The starting design is a 76-residue minibinder that pairs two of its strands with strands of an SseB family protein from Micrococcales and lays a helix across the neighbouring surface.

Target: MTEVNAGALEDAGDGAAARPGASASHEDAPAPSETDRLAAQVTGPEDQVGMTALWRLTMGLDHWWFVAVGEQGNESPAAAEIEGQLMLLTFTNSERARDFAVQQEMIAATDDLNAIALPPAEVVASSGSYLSASIAGLMFDPHISGFFIPSEQLPVVWDAVTSTRDTDEDDD

Starting binder: PSFRLLELLGPFAPGVEPAVYRLRPGSDEPELIEVIPREAGPFRARPLPLSRRFAARRIVERFRERRERFAAFFRR

Structure prediction before any mutation:
């Protein structure tokens, strides 16, 4: 149910001017995002400029999204064990969480998805709990860019990119 | 297996109450449906039924490359 453009004749006077999902973006071709571009530009662990740009954007998002599983009132985030490491599956927007769930056949393409949203600050504040539970890290947009942060790095990176300590404005 | 979906039971965000949204197909407007109460206690991981196909292989390959590329941490 991702195609709505073909019905352009339908906006003729029926008052559907504010149609949700009017852009029929392809569910199997997720919309480009700045996180994808910045993640692709990080050249390796020594690329402090690229890492700072990526994480400043990512930590500045309004919410981080998670696929919710379980019954109402007791929802839990989906995670994955990947090569023996427990990873929290994290999404930079709600559409990507839904796309992932469809891709992994957790839901059908026509189903609603329940998702959990948290501000990044609240996830960062929970890093100690993740470490105690042997959660190795967070993998963002695993079906697209798949960038990663170890659990122990959450507060370090948060402090580095949300403080105003990085004030060198003329390195282009 | 090299990839296994899990449900993470326990205090996902012990300092806060996470918001749960309904995400409808074709809509870009998430609908808030509840707020999960704070929990205490240990984390537990419970397997989900495995239902993916080839997408998991790509995720595993991406994880291997990304983990190395993003392994560095900022100095404090």
């Amino acid at each position: 149910m991702t195609e709505v453009n073909a019905g352009a004749l339908e906006d003729a006077g029926d008052g559907a001017a504010a149609r949700p999902g009017a852009s029929a973006s392809h569910e199997d071709a997720p919309a480009p995002s700045e996180t994808d571009r910045l993640a692709a530009q990080v050249t390796g662990p020594e690329d402090q400029v690229g890492m700072t740009a990526l994480w400043r954007l990512t930590m500045g998002l309004d919410h981080w999204w998670f696929v919710a599983v379980g019954e109402q009132g007791n929802e839990s985030p989906a995670a994955a064990e990947i090569e023996g490491q427990l990873m929290l599956l994290t999404f930079t927007n709600s559409e990507r969480a839904r796309d992932f769930a469809v891709q992994q056949e957790m839901i059908a393409a026509t189903d609603d998805l329940n998702a959990i949203a948290l501000p990044p600050a609240e996830v960062v504040a929970s890093s100690g709990s993740y470490l105690s539970a042997s959660i190795a890290g967070l993998m963002f947009d695993p079906h697209i860019s798949g960038f990663f942060i170890p659990s122990e790095q959450l507060p370090v990176v948060w402090d580095a990119v949300t403080s105003t300590r990085d004030t060198d404005e003329d390195d282009d | 297996p090299s990839f296994r979906l899990l449900e993470l039971l326990g205090p996902f965000a012990p300092g806060v109450e996470p918001a749960v949204y309904r995400l409808r197909p074709g809509s870009d407007e998430p609908e808030l449906i509840e707020v999960i109460p704070r929990e205490a206690g240990p984390f537990r991981a419970r397997p989900l039924p495995l239902s993916r196909r080839f997408a998991a292989r790509r995720i595993v390959e991406r994880f291997r490359e990304r983990r190395e590329r993003f392994a560095a941490f900022f100095r404090r």

The binder's first strand runs along target residues Pro77 to Glu81, its second along Leu113 to Ala117, and its helix passes over Met139 and Phe148. All structures and binding effects here come from computation, not measurement. Each trial makes replacements in the parent sequence, the best binder so far, and is compared with it.

## Trial 1

What does Pro25→Lys + Phe43→Tyr do in the binder's loops? Predicted binding is weaker, so the pair is dropped. Lys25 keeps proline's contact with target Arg98 but loses Thr110 and Asp111, while Tyr43 loses target Tyr130. Either loss could be responsible.

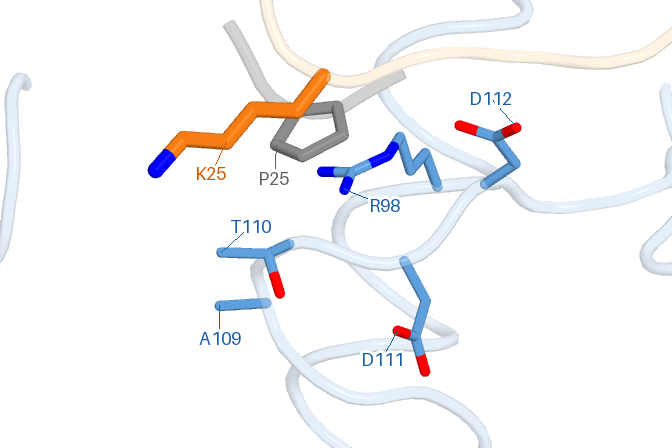
Pro25→Lys, with the old side chain gray, the new one orange, and target residues including Arg98, Thr110 and Asp111 blue. Dashes in these pictures mark polar contacts in a single prediction; the text follows the consensus of the predictions, so the two can differ.

## Trial 2

How does Phe43→Met + Phe70→Arg fare? Predicted binding is about the same, and the parent sequence stays. Met43 trades target Ser129 for Ile135. On the helix, Phe70 sits among the target's nonpolar Val42, Met51, Leu54 and Phe148, whereas charged arginine only grazes Phe148. The contacts do not explain why this costs so little.

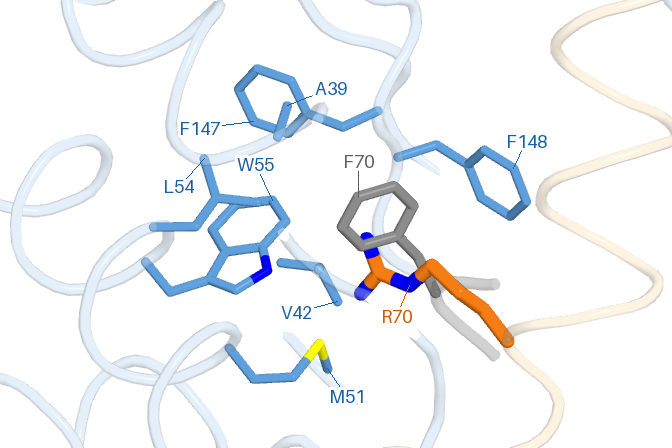
Phe70→Arg near target Val42, Met51, Leu54 and Phe148.

## Trial 3

Do the strands benefit from Leu6→Tyr + Leu23→Tyr? This design is predicted to bind far more weakly and is discarded. The tyrosines keep their backbone pairing and add hydrogen bonds to target Glu81 and Glu95, respectively. However, Tyr23 loses leucine's packing against target Leu113 and Ala115, which polar contacts may not make up for.

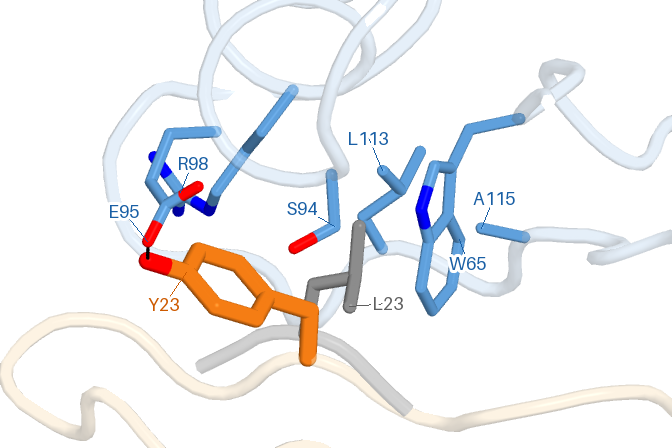
Leu23→Tyr near target Glu95, Leu113 and Ala115.

## Trial 4

What follows from Arg66→Asn + Phe73→Trp? Predicted binding is stronger, and both enter the parent sequence. On the helix, Asn66 keeps a hydrogen bond to the backbone of target Ser145 and adds one to Gly146. In the tail, where phenylalanine hardly reaches the target, Trp73 hydrogen-bonds to Gln48 and lies against Met51, Val157 and Val161. Its larger ring plausibly buries more nonpolar surface, though neither replacement is tested alone.

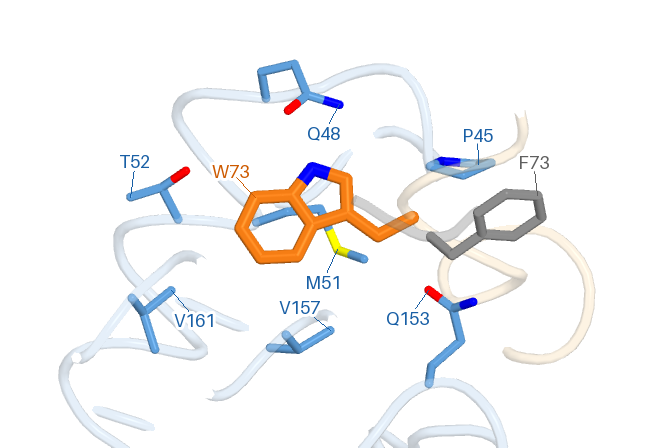
Phe73→Trp near target Gln48, Met51, Val157 and Val161.

## Trial 5

Does Glu7→Asn help the first strand? The variant is predicted to bind more weakly, so Glu7 stays. The shorter, neutral asparagine still meets target Val69 but no longer rests against Ser76, suggesting that glutamate's reach or charge is useful.

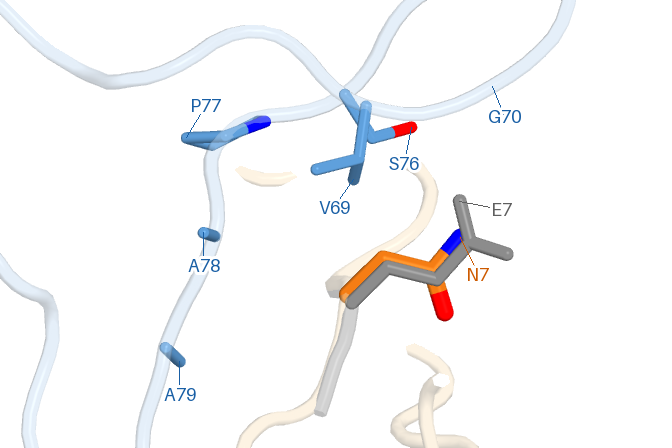
Glu7→Asn near target Val69 and Ser76.

## Trial 6

How does the second strand take Ala19→Tyr + Leu23→Phe? Predicted binding is weaker, and neither is kept. Tyr19 adds nothing to the backbone pairing with target Ala117. Phe23 gains target Trp65 but, like Tyr23, loses Ala115. Leucine may fit better than a ring, although both rings arrive alongside another replacement.

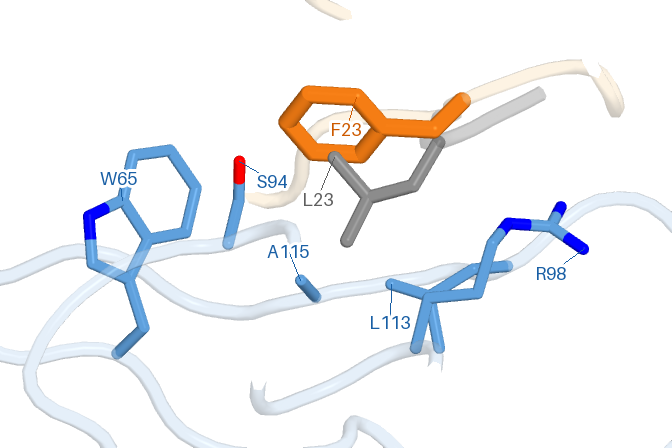
Leu23→Phe near target Trp65, Leu113 and Ala115.

## Trial 7

What happens to the tail with Ala72→Gly? The design is predicted to bind more tightly and becomes the parent sequence. Glycine gives up alanine's contact with target Gln153, while binder Phe74 gains target Val157 and binder Trp73 loses some contacts. A more flexible backbone may let the tail settle, but the contacts show no clear cause.

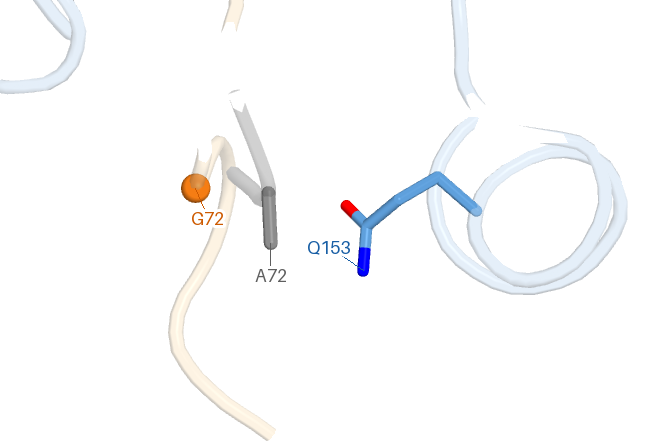
Ala72→Gly near target Gln153.

## Trial 8

Does Glu34→Gly + Phe54→Glu make a difference? Predicted binding hardly changes, so neither is adopted. In the third strand, glycine removes a negative charge near target Glu75, but also a hydrogen bond to Gly73, and these effects may cancel. On the helix, Phe54 only brushes target Gln104, and glutamate finds no lasting partner.

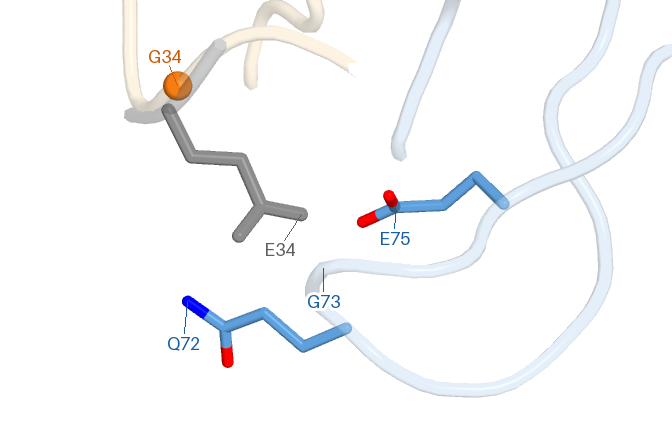
Glu34→Gly near target Gln72, Gly73 and Glu75.

## Trial 9

What comes of the loop replacement Leu50→Val? Predicted binding is far weaker, and leucine stays. Neither residue holds a contact with the target, yet binder Phe12 loses its hydrogen bond to target Tyr130. Valine branches closer to the backbone and might reshape the loop, but direct contacts offer no explanation.

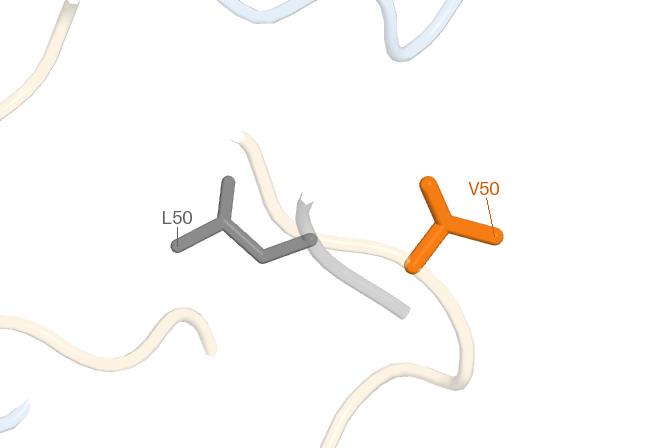
Leu50→Val, with no target residue close enough to draw.

## Trial 10

Where does Arg4→Lys + Gly15→Thr lead? The binder is predicted to bind far more weakly, and the pair is rejected. The pose shifts, position 4 loses its salt bridge and backbone pairing with target Glu81, and binder Ser2 and Phe3 lose their partners. Thr15 loses glycine's faint contact with target Glu122. Lysine keeps the charge, so arginine's shape or glycine's flexibility may be what matters.

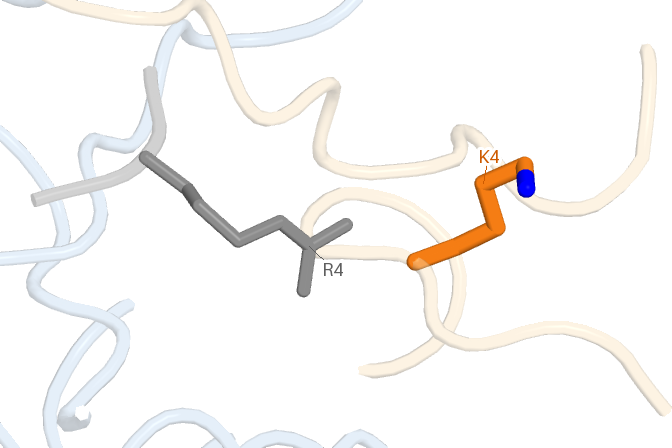
Arg4→Lys, with the old binder laid onto the new pose and no target residue near enough to draw.

## Trial 11

What is the effect of Leu9→Glu + Pro18→Leu + Arg52→Asn? Predicted binding is stronger, and all three join the parent sequence. Position 9 still only skims target Ser76. Leu18 extends proline's nonpolar contact with target Leu118 to Ile116. Where the loop's Arg52 has no steady partner, asparagine hydrogen-bonds to target Glu105 and the backbone of Gln103. Both gains may contribute, but the credit cannot be divided.

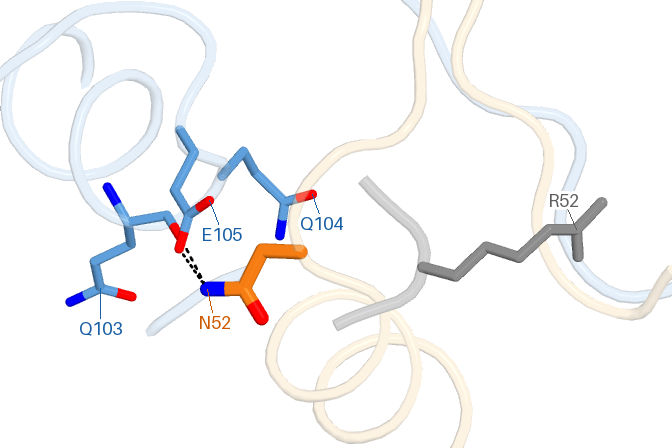
Arg52→Asn near target Gln103, Gln104 and Glu105, with the old binder laid onto the new pose.

## Trial 12

How does the binder respond to Tyr21→Arg + Phe43→Val + Phe63→Asp? Predicted binding stays roughly level, and none is carried forward. Arg21 keeps its backbone pairing but loses target Ala117, Val43 loses Ile135, and Asp63 loses Gln85, Met87 and Phe148. New contacts from binder Leu6, Pro11 and Phe12 might compensate.

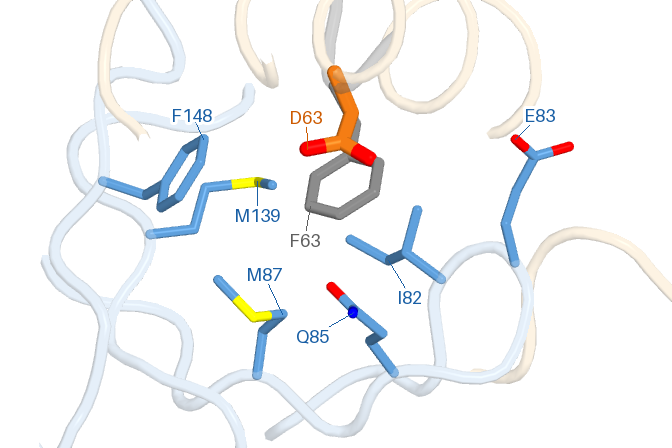
Phe63→Asp near target Ile82, Met87, Met139 and Phe148.

## Trial 13

Does Leu6→Glu + Glu7→Pro suit the first strand? The result is predicted to bind far more weakly and is set aside. Position 6 loses its backbone bond to target Ala79, and position 7 leaves Val69 and Ser76. Proline lacks a backbone NH and fits strands poorly, so it may disrupt the pairing, though Glu6 could also contribute.

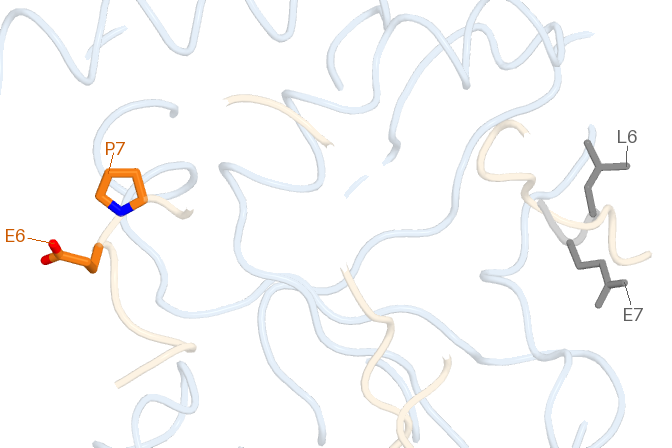
Leu6→Glu + Glu7→Pro, with the old binder laid onto the new pose and no target residue within drawing range.

## Trial 14

What about Asn52→His alone? Predicted binding is weaker, so asparagine remains. Histidine still touches target Glu105 but loses the hydrogen bonds to it and to Gln103. This suggests that the small amide is better placed for this polar patch.

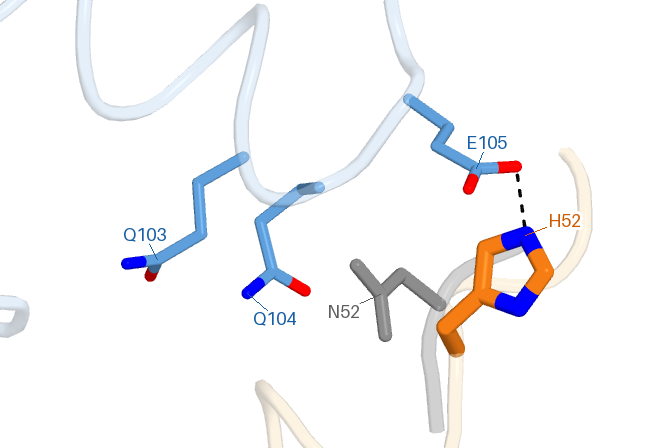
Asn52→His near target Gln103, Gln104 and Glu105.

## Trial 15

What does Val60→Ala do on the helix? The design is predicted to bind about as tightly, and valine is retained. Alanine gives up most of valine's contact with target Glu83, but binder Phe63 now meets that residue, perhaps filling in.

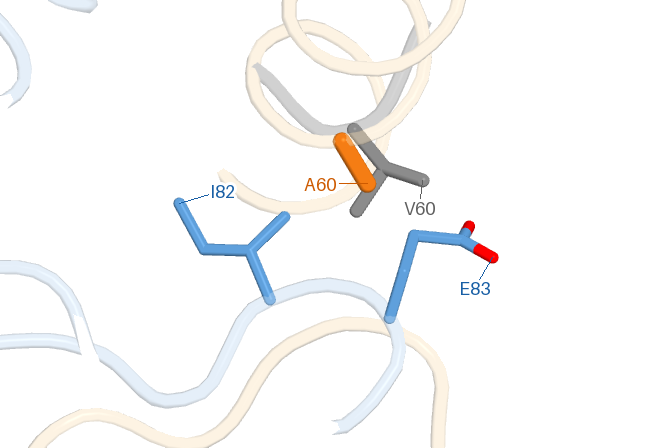
Val60→Ala near target Ile82 and Glu83.

## Trial 16

How does Asp28→His + Arg64→His compare? Predicted binding is essentially unchanged, leaving the parent sequence in place. His28 removes a loop's negative charge near target Glu95, while His64 on the helix exchanges a salt bridge with target Glu83 for a hydrogen bond. Less repulsion may balance less attraction.

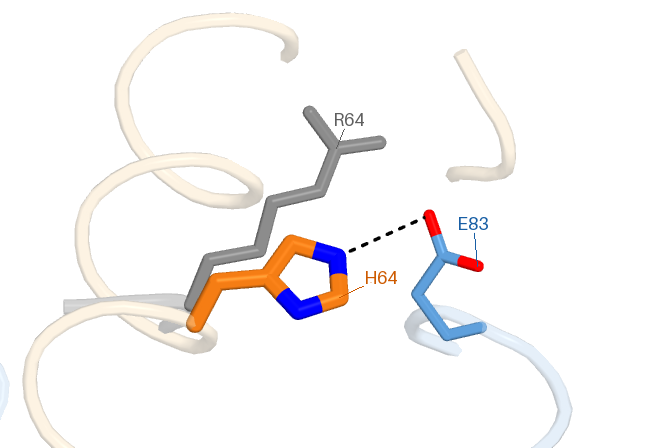
Arg64→His near target Glu83.

## What the target wants

The best design comes from trial 11 and is predicted to bind far more tightly than the start. It carries Leu9→Glu + Pro18→Leu + Arg52→Asn + Arg66→Asn + Ala72→Gly + Phe73→Trp.

Final binder: PSFRLLELEGPFAPGVELAVYRLRPGSDEPELIEVIPREAGPFRARPLPLSNRFAARRIVERFRENRERFAGWFRR

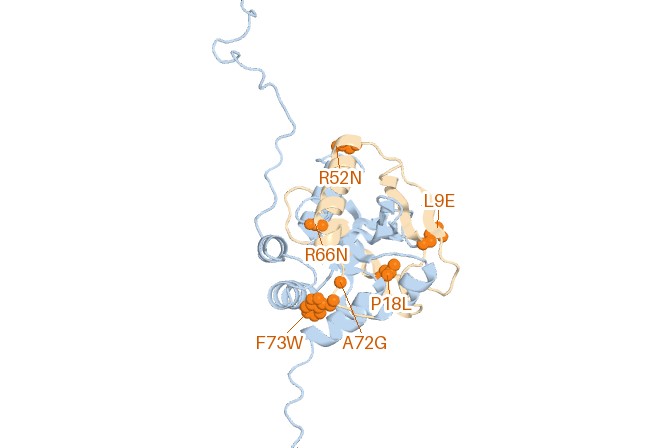
The final complex, with the target pale blue, the binder pale orange, and side chains that differ from the start as orange spheres.

The predictions favor a binder that keeps both strand pairings: its residues 4, 6 and 8 with target Glu81, Ala79 and Pro77, and its residues 19, 21 and 23 with target Ala117, Ala115 and Leu113. Along these strands, the favored design has Arg4 for a salt bridge, Glu7 for reach, and leucines at 18 and 23 for nonpolar packing. Elsewhere it offers small hydrogen-bonding amides at 52 and 66, and a flexible Gly72 beside a large Trp73 that covers target Met51 and Val157. Of these, only positions 7, 52 and 72 are tested singly.

The predictions disfavor Asn7, Val50 and His52 in the binder, along with combinations that put a ring at 23, Glu6 with Pro7, or Lys4 with Thr15. Binder Phe63 and Phe70 look well packed yet tolerate charged replacements in the combinations tried, whereas Leu50 matters without any steady target contact.